# Side-chain changes in a minibinder for a Cohnella DUF4183 protein

The target is a DUF4183 domain-containing protein from Cohnella.

Target sequence: MGETGAAGPAGPAGPPGPAGPLPAGIAVLPSSALYLAFMQEDTSGGPVTIDAGEFTVNGAPAAGFEGLGPNAYSMLYLNGVPQEQDLYALTSTAVTIDLDGSTLLAGTPVMVQIVSFSVEITA

Starting binder sequence: SEETFELSGQILYKMLMAMAAAERKAGRRLTQEEWVKILAKPLQEIFDKIGLTDPDLQRQLGEAIVNVFVPLMRAQQ

The two are predicted to dock like this:
Amino acid sequence: MGETGAAGPAGPAGPPGPAGPLPAGIAVLPSSALYLAFMQEDTSGGPVTIDAGEFTVNGAPAAGFEGLGPNAYSMLYLNGVPQEQDLYALTSTAVTIDLDGSTLLAGTPVMVQIVSFSVEITA
Amino acid sequence: SEETFELSGQILYKMLMAMAAAERKAGRRLTQEEWVKILAKPLQEIFDKIGLTDPDLQRQLGEAIVNVFVPLMRAQQ
């Protein structure tokens, strides 16, 4: 499944690259999902909420933001620019963004990236 | 036996932010050895949590983790 980048500054990366050489019995298991939506109209002022269902992931409509939790890192990008985490709230069903008087123009790409990482050890 | 350890989102965030800040301050791309030193504390926390004490395995895992995180960090810039 291909990934779509945003206009402006370089967009978020696709999946993490393969790990370098590892000894037998150790595996690193990165996961990265990129959700993409576009603003449907000029939006200004207070908080704006965008349902997860307005996003695509892996080229298909998203059912929700998957994989949120204490073992994941997430980031919101507006027009390819990462946002400070106190300026938005993310749940499995929606992202709410504090615009604080700014305007998002129609067509602005909105991206949510969710990353997790685990290590598997087999003896 | 098989064991899996998931890194907390807090550790993931701290690692990515520390790497981005270090590369911005340096004004150049850092070497893998420099990345391992920058990430020494979170790497040690990982090794402690998974019970990995063999120094050769620690080094190899640390390098593999850096190789995964460098592209992630650069894509956020």
């Amino acid at each position: 499944m291909g990934e779509t980048g945003a206009a402006g500054p370089a967009g978020p990366a696709g999946p993490p690259g393969p790990a370098g050489p590892l000894p037998a019995g150790i595996a690193v298991l990165p996961s990265s999902a990129l959700y993409l939506a576009f603003m449907q109209e000029d939006t200004s002022g207070g908080p704006v909420t965008i349902d997860a269902g307005e996003f695509t992931v892996n080229g298909a409509p998203a059912a929700g933001f998957e994989g949120l939790g204490p073992n994941a890192y997430s980031m919101l990008y507006l027009n390819g620019v990462p946002q400070e985490q106190d300026l938005y709230a993310l749940t499995s069903t929606a992202v709410t963004i504090d615009l604080d008087g700014s305007t998002l123009l129609a067509g602005t790409p909105v991206m949510v990236q969710i990353v997790s990482f685990s290590v598997e050890i087999t003896a | 036996s098989e064991e899996t350890f998931e890194l907390s989102g807090q550790i993931l965030y701290k690692m990515l932010m520390a790497m981005a800040a270090a590369e911005r301050k340096a004004g150049r791309r850092l070497t893998q050895e420099e990345w391992v030193k920058i990430l020494a504390k979170p790497l040690q926390e990982i090794f402690d949590k998974i019970g990995l004490t063999d120094p050769d395995l620690q080094r190899q895992l640390g390098e593999a983790i850096v190789n995964v995180f460098v592209p992630l960090m650069r894509a956020q810039q």

All structures and binding outcomes here are computed predictions, and none has been measured.

## Design 1: M to K at position 17, P to D at position 71

Problem: The starting binder is our first template, the design each change is compared against. How does it fare with new charges in its first and third helices?

Solution: It ranks worse. Neither M17 nor P71 touches the target steadily, and the variant cannot be placed reliably, so contacts leave the loss unexplained.

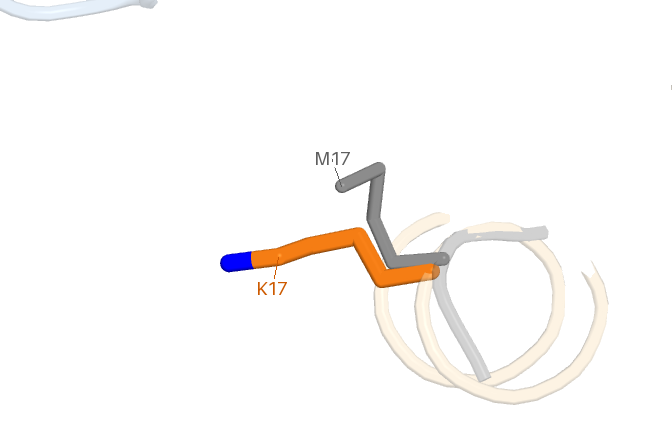
M to K at position 17, overlaid on the template's pose, with the old side chain gray and the new one orange; target residues, blue in other close-ups, are too distant to appear. The close-ups each come from a single predicted structure, whose polar contacts are dashed; the text follows the consensus of the predictions, so the two can differ.

## Design 2: E to H at position 2, G to M at position 9

Problem: What happens with histidine in the binder's strand and methionine in its first helix?

Solution: Binding is predicted to weaken, with no dependable complex. In the template, E2 lies near the like-charged target E120, and G9 makes a backbone hydrogen bond with target P70. Methionine may crowd that close approach, though neither change is tested alone.

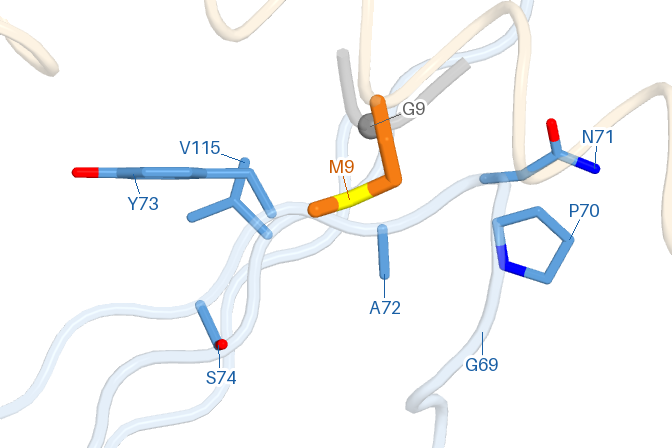
G to M at position 9, overlaid near target P70, N71 and Y73.

## Design 3: F to L at position 69, A to K at position 75

Problem: Suppose the third helix gives up a ring and gains a positive charge. What follows?

Solution: The design ranks worse, and its placement is uncertain. Binder F69 originally rests against target F117, and A75 against target P12 and A13. Either change could disturb this nonpolar packing.

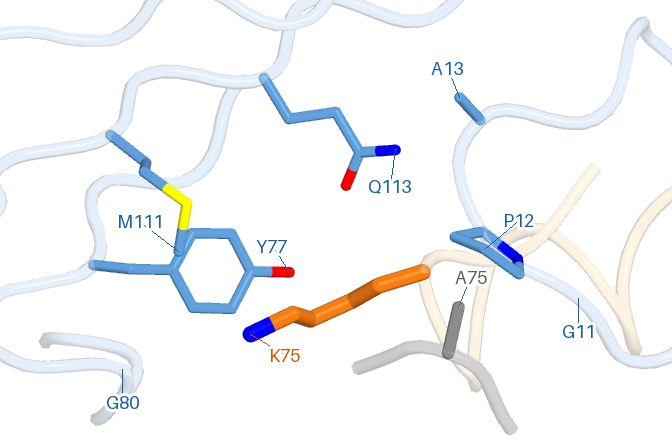
A to K at position 75, with target P12, A13 and Y77.

## Design 4: L to F at position 57, A to K at position 75

Problem: What if the same lysine comes with an added ring in the third helix?

Solution: This pair also ranks worse and gives no trustworthy pose. The template's L57 meets target P23, where phenylalanine may fit poorly. Lysine 75 is now a suspect twice over, but is never isolated.

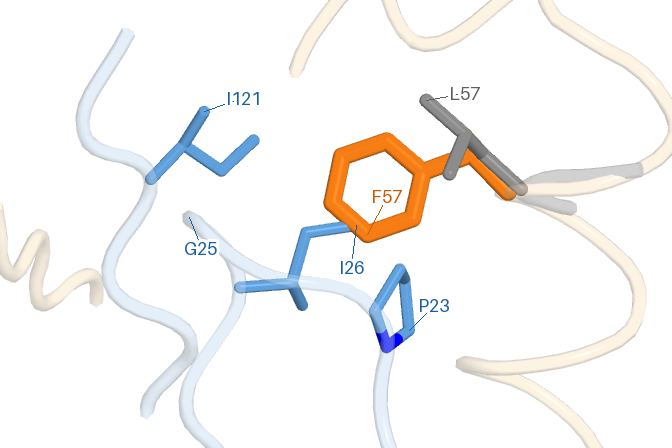
L to F at position 57, overlaid near target P23, G25 and I26.

## Design 5: L to N at position 7, V to L at position 68

Problem: How do a polar loop residue and a longer third-helix side chain compare with the template?

Solution: Predicted binding weakens, and the new contacts are unclear. Binder L7 and V68 both lie against target F117, with V68 also reaching target P16 and P30. Asparagine may remove hydrophobic cover, or leucine may crowd the patch.

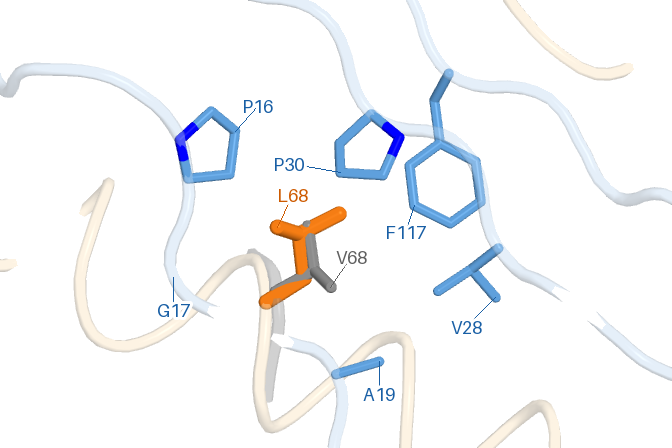
V to L at position 68, overlaid near target P16, P30 and F117.

## Design 6: F to S at position 5, L to V at position 16

Problem: What comes of shrinking side chains in the strand and first helix?

Solution: The result ranks worse, without a convincing bound arrangement. The template's F5 pairs with target V119 through its backbone, while L16 touches target Y73. Serine may favor the strand less, and valine may fall short of the tyrosine.

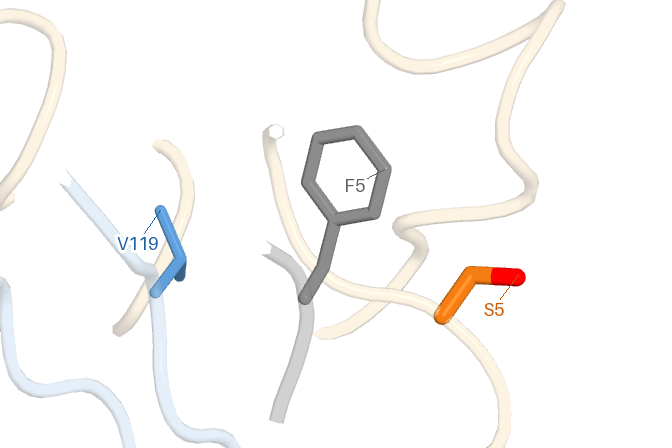
F to S at position 5, overlaid near target V119.

## Design 7: E to R at position 6

Problem: What does reversing one charge on the strand do?

Solution: It is predicted to weaken binding. Binder E6 hydrogen-bonds to target N71 and lies against target S118. Arginine is longer and donates hydrogen bonds where glutamate accepts them, a plausible mismatch, although no reliable pose confirms it.

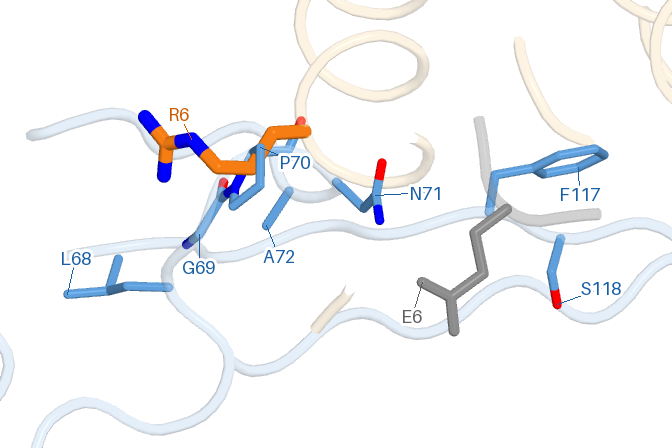
E to R at position 6, overlaid near target N71 and S118.

## Design 8: V to I at position 68

Problem: How does the third helix respond to one extra carbon?

Solution: The design ranks worse and cannot be positioned with confidence. Binder V68 sits among target P16, P30 and F117. Together with design 5, this suggests little spare room there.

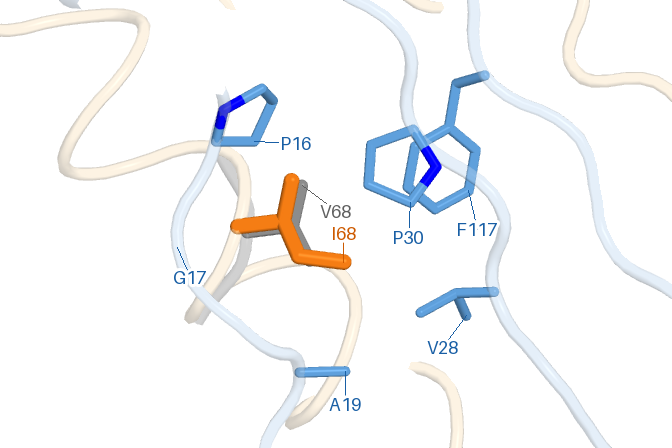
V to I at position 68, overlaid near target P16, P30 and F117.

## Design 9: F to Y at position 5, E to T at position 6

Problem: What if two neighboring strand residues carry hydroxyl groups?

Solution: Binding is expected to weaken, and the bound geometry is unresolved. Tyrosine could in principle keep the backbone bond to target V119, while the short threonine might miss target N71. Their effects cannot be separated.

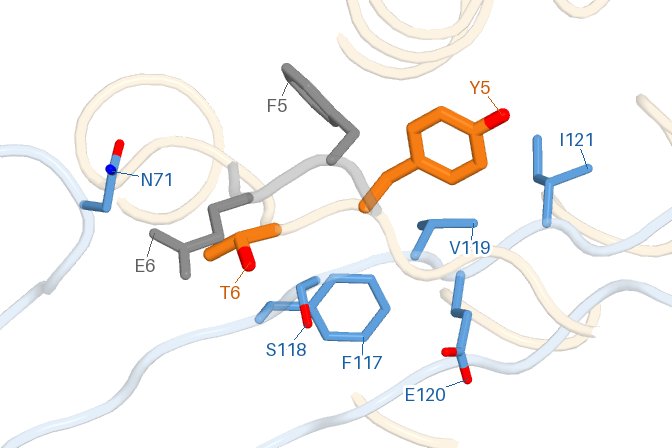
F to Y at position 5 and E to T at position 6, overlaid near target N71, S118 and V119.

## Design 10: F to K at position 5

Problem: What if that strand ring gives way to a flexible, charged side chain?

Solution: The design ranks far better and becomes the template. Binder K5 keeps the same backbone bond to target V119, so its own contacts do not explain the gain.

The differences lie elsewhere. Binder L7 now also meets target V119, and binder Y13 and M17 reach target M75. Meanwhile, binder E6 loses its hydrogen bond to target N71, and binder I50 and L52 leave target I121 and I26, respectively. The binder may be settling differently, bringing its first helix against more nonpolar surface.

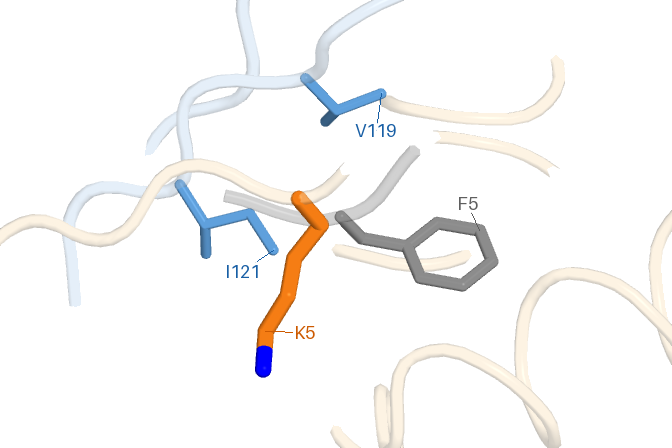
F to K at position 5, with target V119 and I121.

## Design 11: S to G at position 8, Q to R at position 60

Problem: With K5 in place, how do glycine in the loop and arginine in the third helix fare?

Solution: They rank far worse, yielding no credible pose. The template's S8 only grazes target P70 and N71, whereas Q60 lies against target I26 and hydrogen-bonds to its backbone. Arginine could spoil that fit, or glycine could loosen the loop.

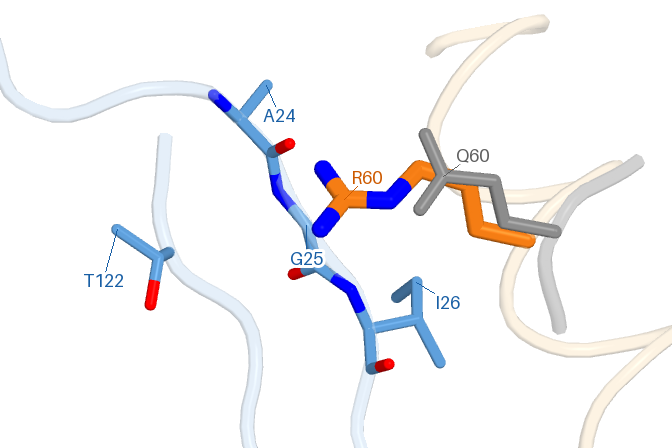
Q to R at position 60, overlaid near target G25 and I26.

## Design 12: E to T at position 2

Problem: What is the effect of a small neutral residue near the strand's start?

Solution: The ranking is essentially unchanged. Binder T2 removes the like-charge pairing with target E120 and hydrogen-bonds to target T122. A chemically sensible contact need not improve predicted binding, and the template keeps E2.

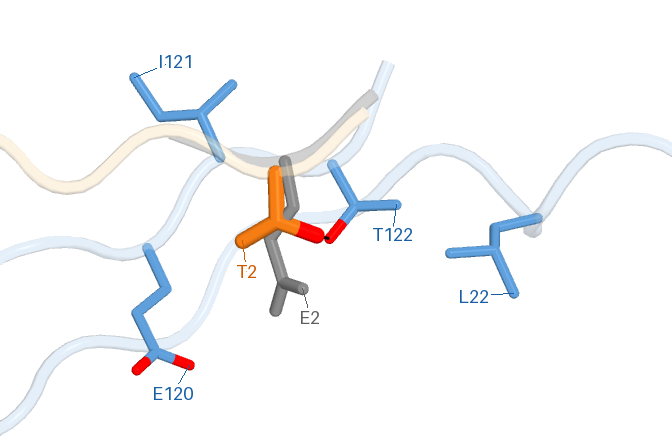
E to T at position 2, with target E120 and T122.

## Design 13: K to T at position 5, Q to M at position 76

Problem: What about threonine in the strand and methionine near the third helix's end?

Solution: Predicted binding weakens greatly, leaving the pose in doubt. In the template, K5 pairs with target V119 and Q76 hydrogen-bonds to target Y77 and Q113. Methionine cannot reproduce an amide's hydrogen bonding, but losing the favorable lysine may matter as much.

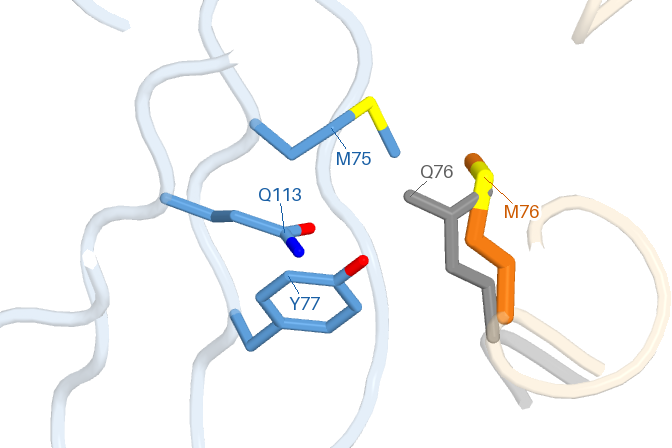
Q to M at position 76, overlaid near target M75, Y77 and Q113.

## Design 14: E to T at position 2, L to M at position 12

Problem: How does threonine 2 do alongside methionine in the first helix?

Solution: This design ranks better, and both changes enter the template. Binder T2 again bonds to target T122, while M12 touches target Y73 and F117, as leucine did. Binder E6, L57 and V68 lose contact with target S118, A24 and P30, respectively.

Since T2 alone is neutral, the comparison points to M12. Its flexible chain may fit the aromatic rings better, despite having the same partners.

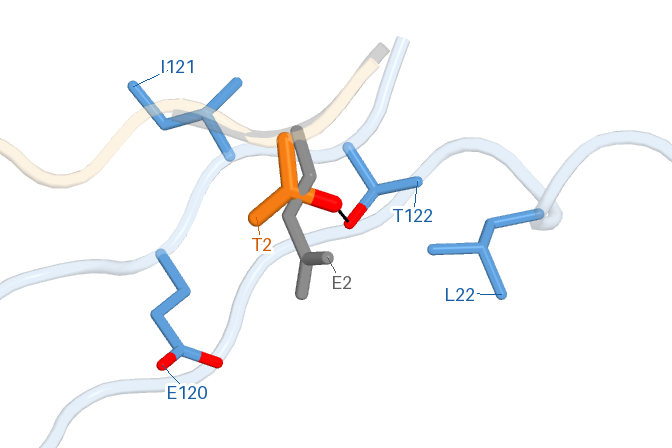
E to T at position 2, with target E120, I121 and T122.

## Design 15: T to K at position 2, L to F at position 7

Problem: What do a positive charge on the strand and a ring in the loop bring?

Solution: The pair ranks worse. Binder K2 trades the bond to target T122 for a salt bridge with target E120. Binder F7 retains target F117 and adds target V119, and binder Q76 gains target Y73 and M75. However, binder M17 leaves target M75, and L52 leaves target I121. Those losses may outweigh the gains, but the contacts do not settle it.

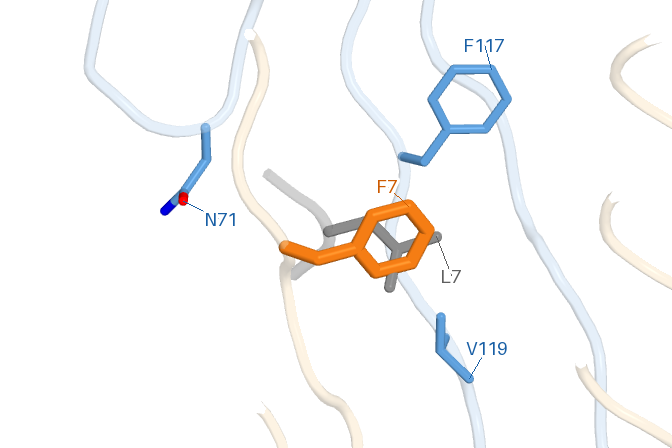
L to F at position 7, with target N71, F117 and V119.

## Design 16: S to D at position 8, F to L at position 69

Problem: What results from an acidic loop residue and a smaller third-helix side chain?

Solution: Binding is predicted to strengthen, and both changes are kept. Binder D8 brushes target P70, as serine did, and now also target N71. Binder L69 preserves the contact with target F117, while V68 regains target P30. Leucine may let the helix settle closer, but it also appears in the worse-ranked design 3, in a different background. Neither change earns the credit alone.

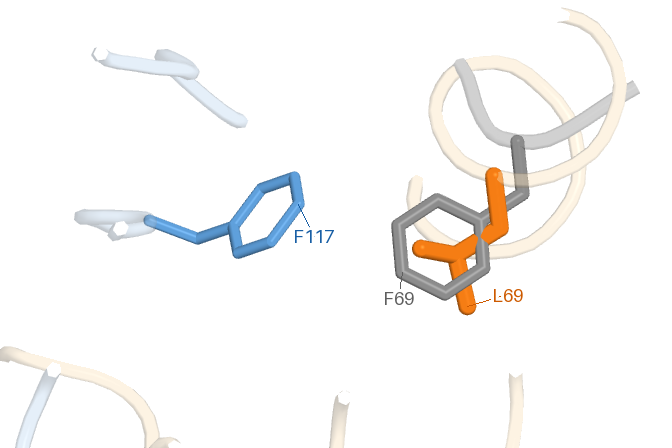
F to L at position 69, with target F117.

## What the target wants from a binder

Design 16 is the best overall and ranks far better than the start. It carries the new residues T2, K5, D8, M12 and L69.

Final binder sequence: STETKELDGQIMYKMLMAMAAAERKAGRRLTQEEWVKILAKPLQEIFDKIGLTDPDLQRQLGEAIVNVLVPLMRAQQ

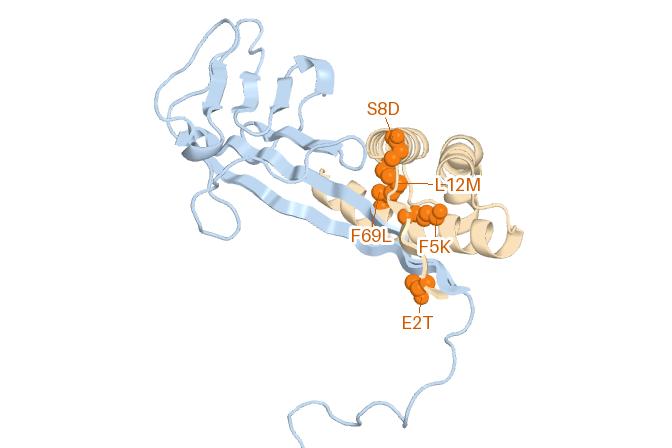
The whole final complex, with the target pale blue, the binder pale orange and side chains that differ from the start as orange spheres.

The predictions favor a binder whose positions 1, 3, 5 and 7 pair through their backbones with target A123, I121, V119 and F117. Side chains still matter along this stretch: lysine at 5 is the clearest single gain, glutamate beats arginine at 6, and either glutamate or threonine serves at 2.

They also favor hydrophobic cover from two helices. Binder M12, Y13, L16 and M17 cover target Y73 and M75. Binder L7, M12, V68, L69 and L72 surround target F117, while binder L57, Q60 and L61 meet target I26.

Keep valine at 68, where even isoleucine ranks worse. Paired changes argue, less firmly, against bulk at 9, asparagine or phenylalanine at 7, arginine at 60 and lysine at 75. Finally, avoid judging a change by one new hydrogen bond or salt bridge, since neither guarantees stronger predicted binding here.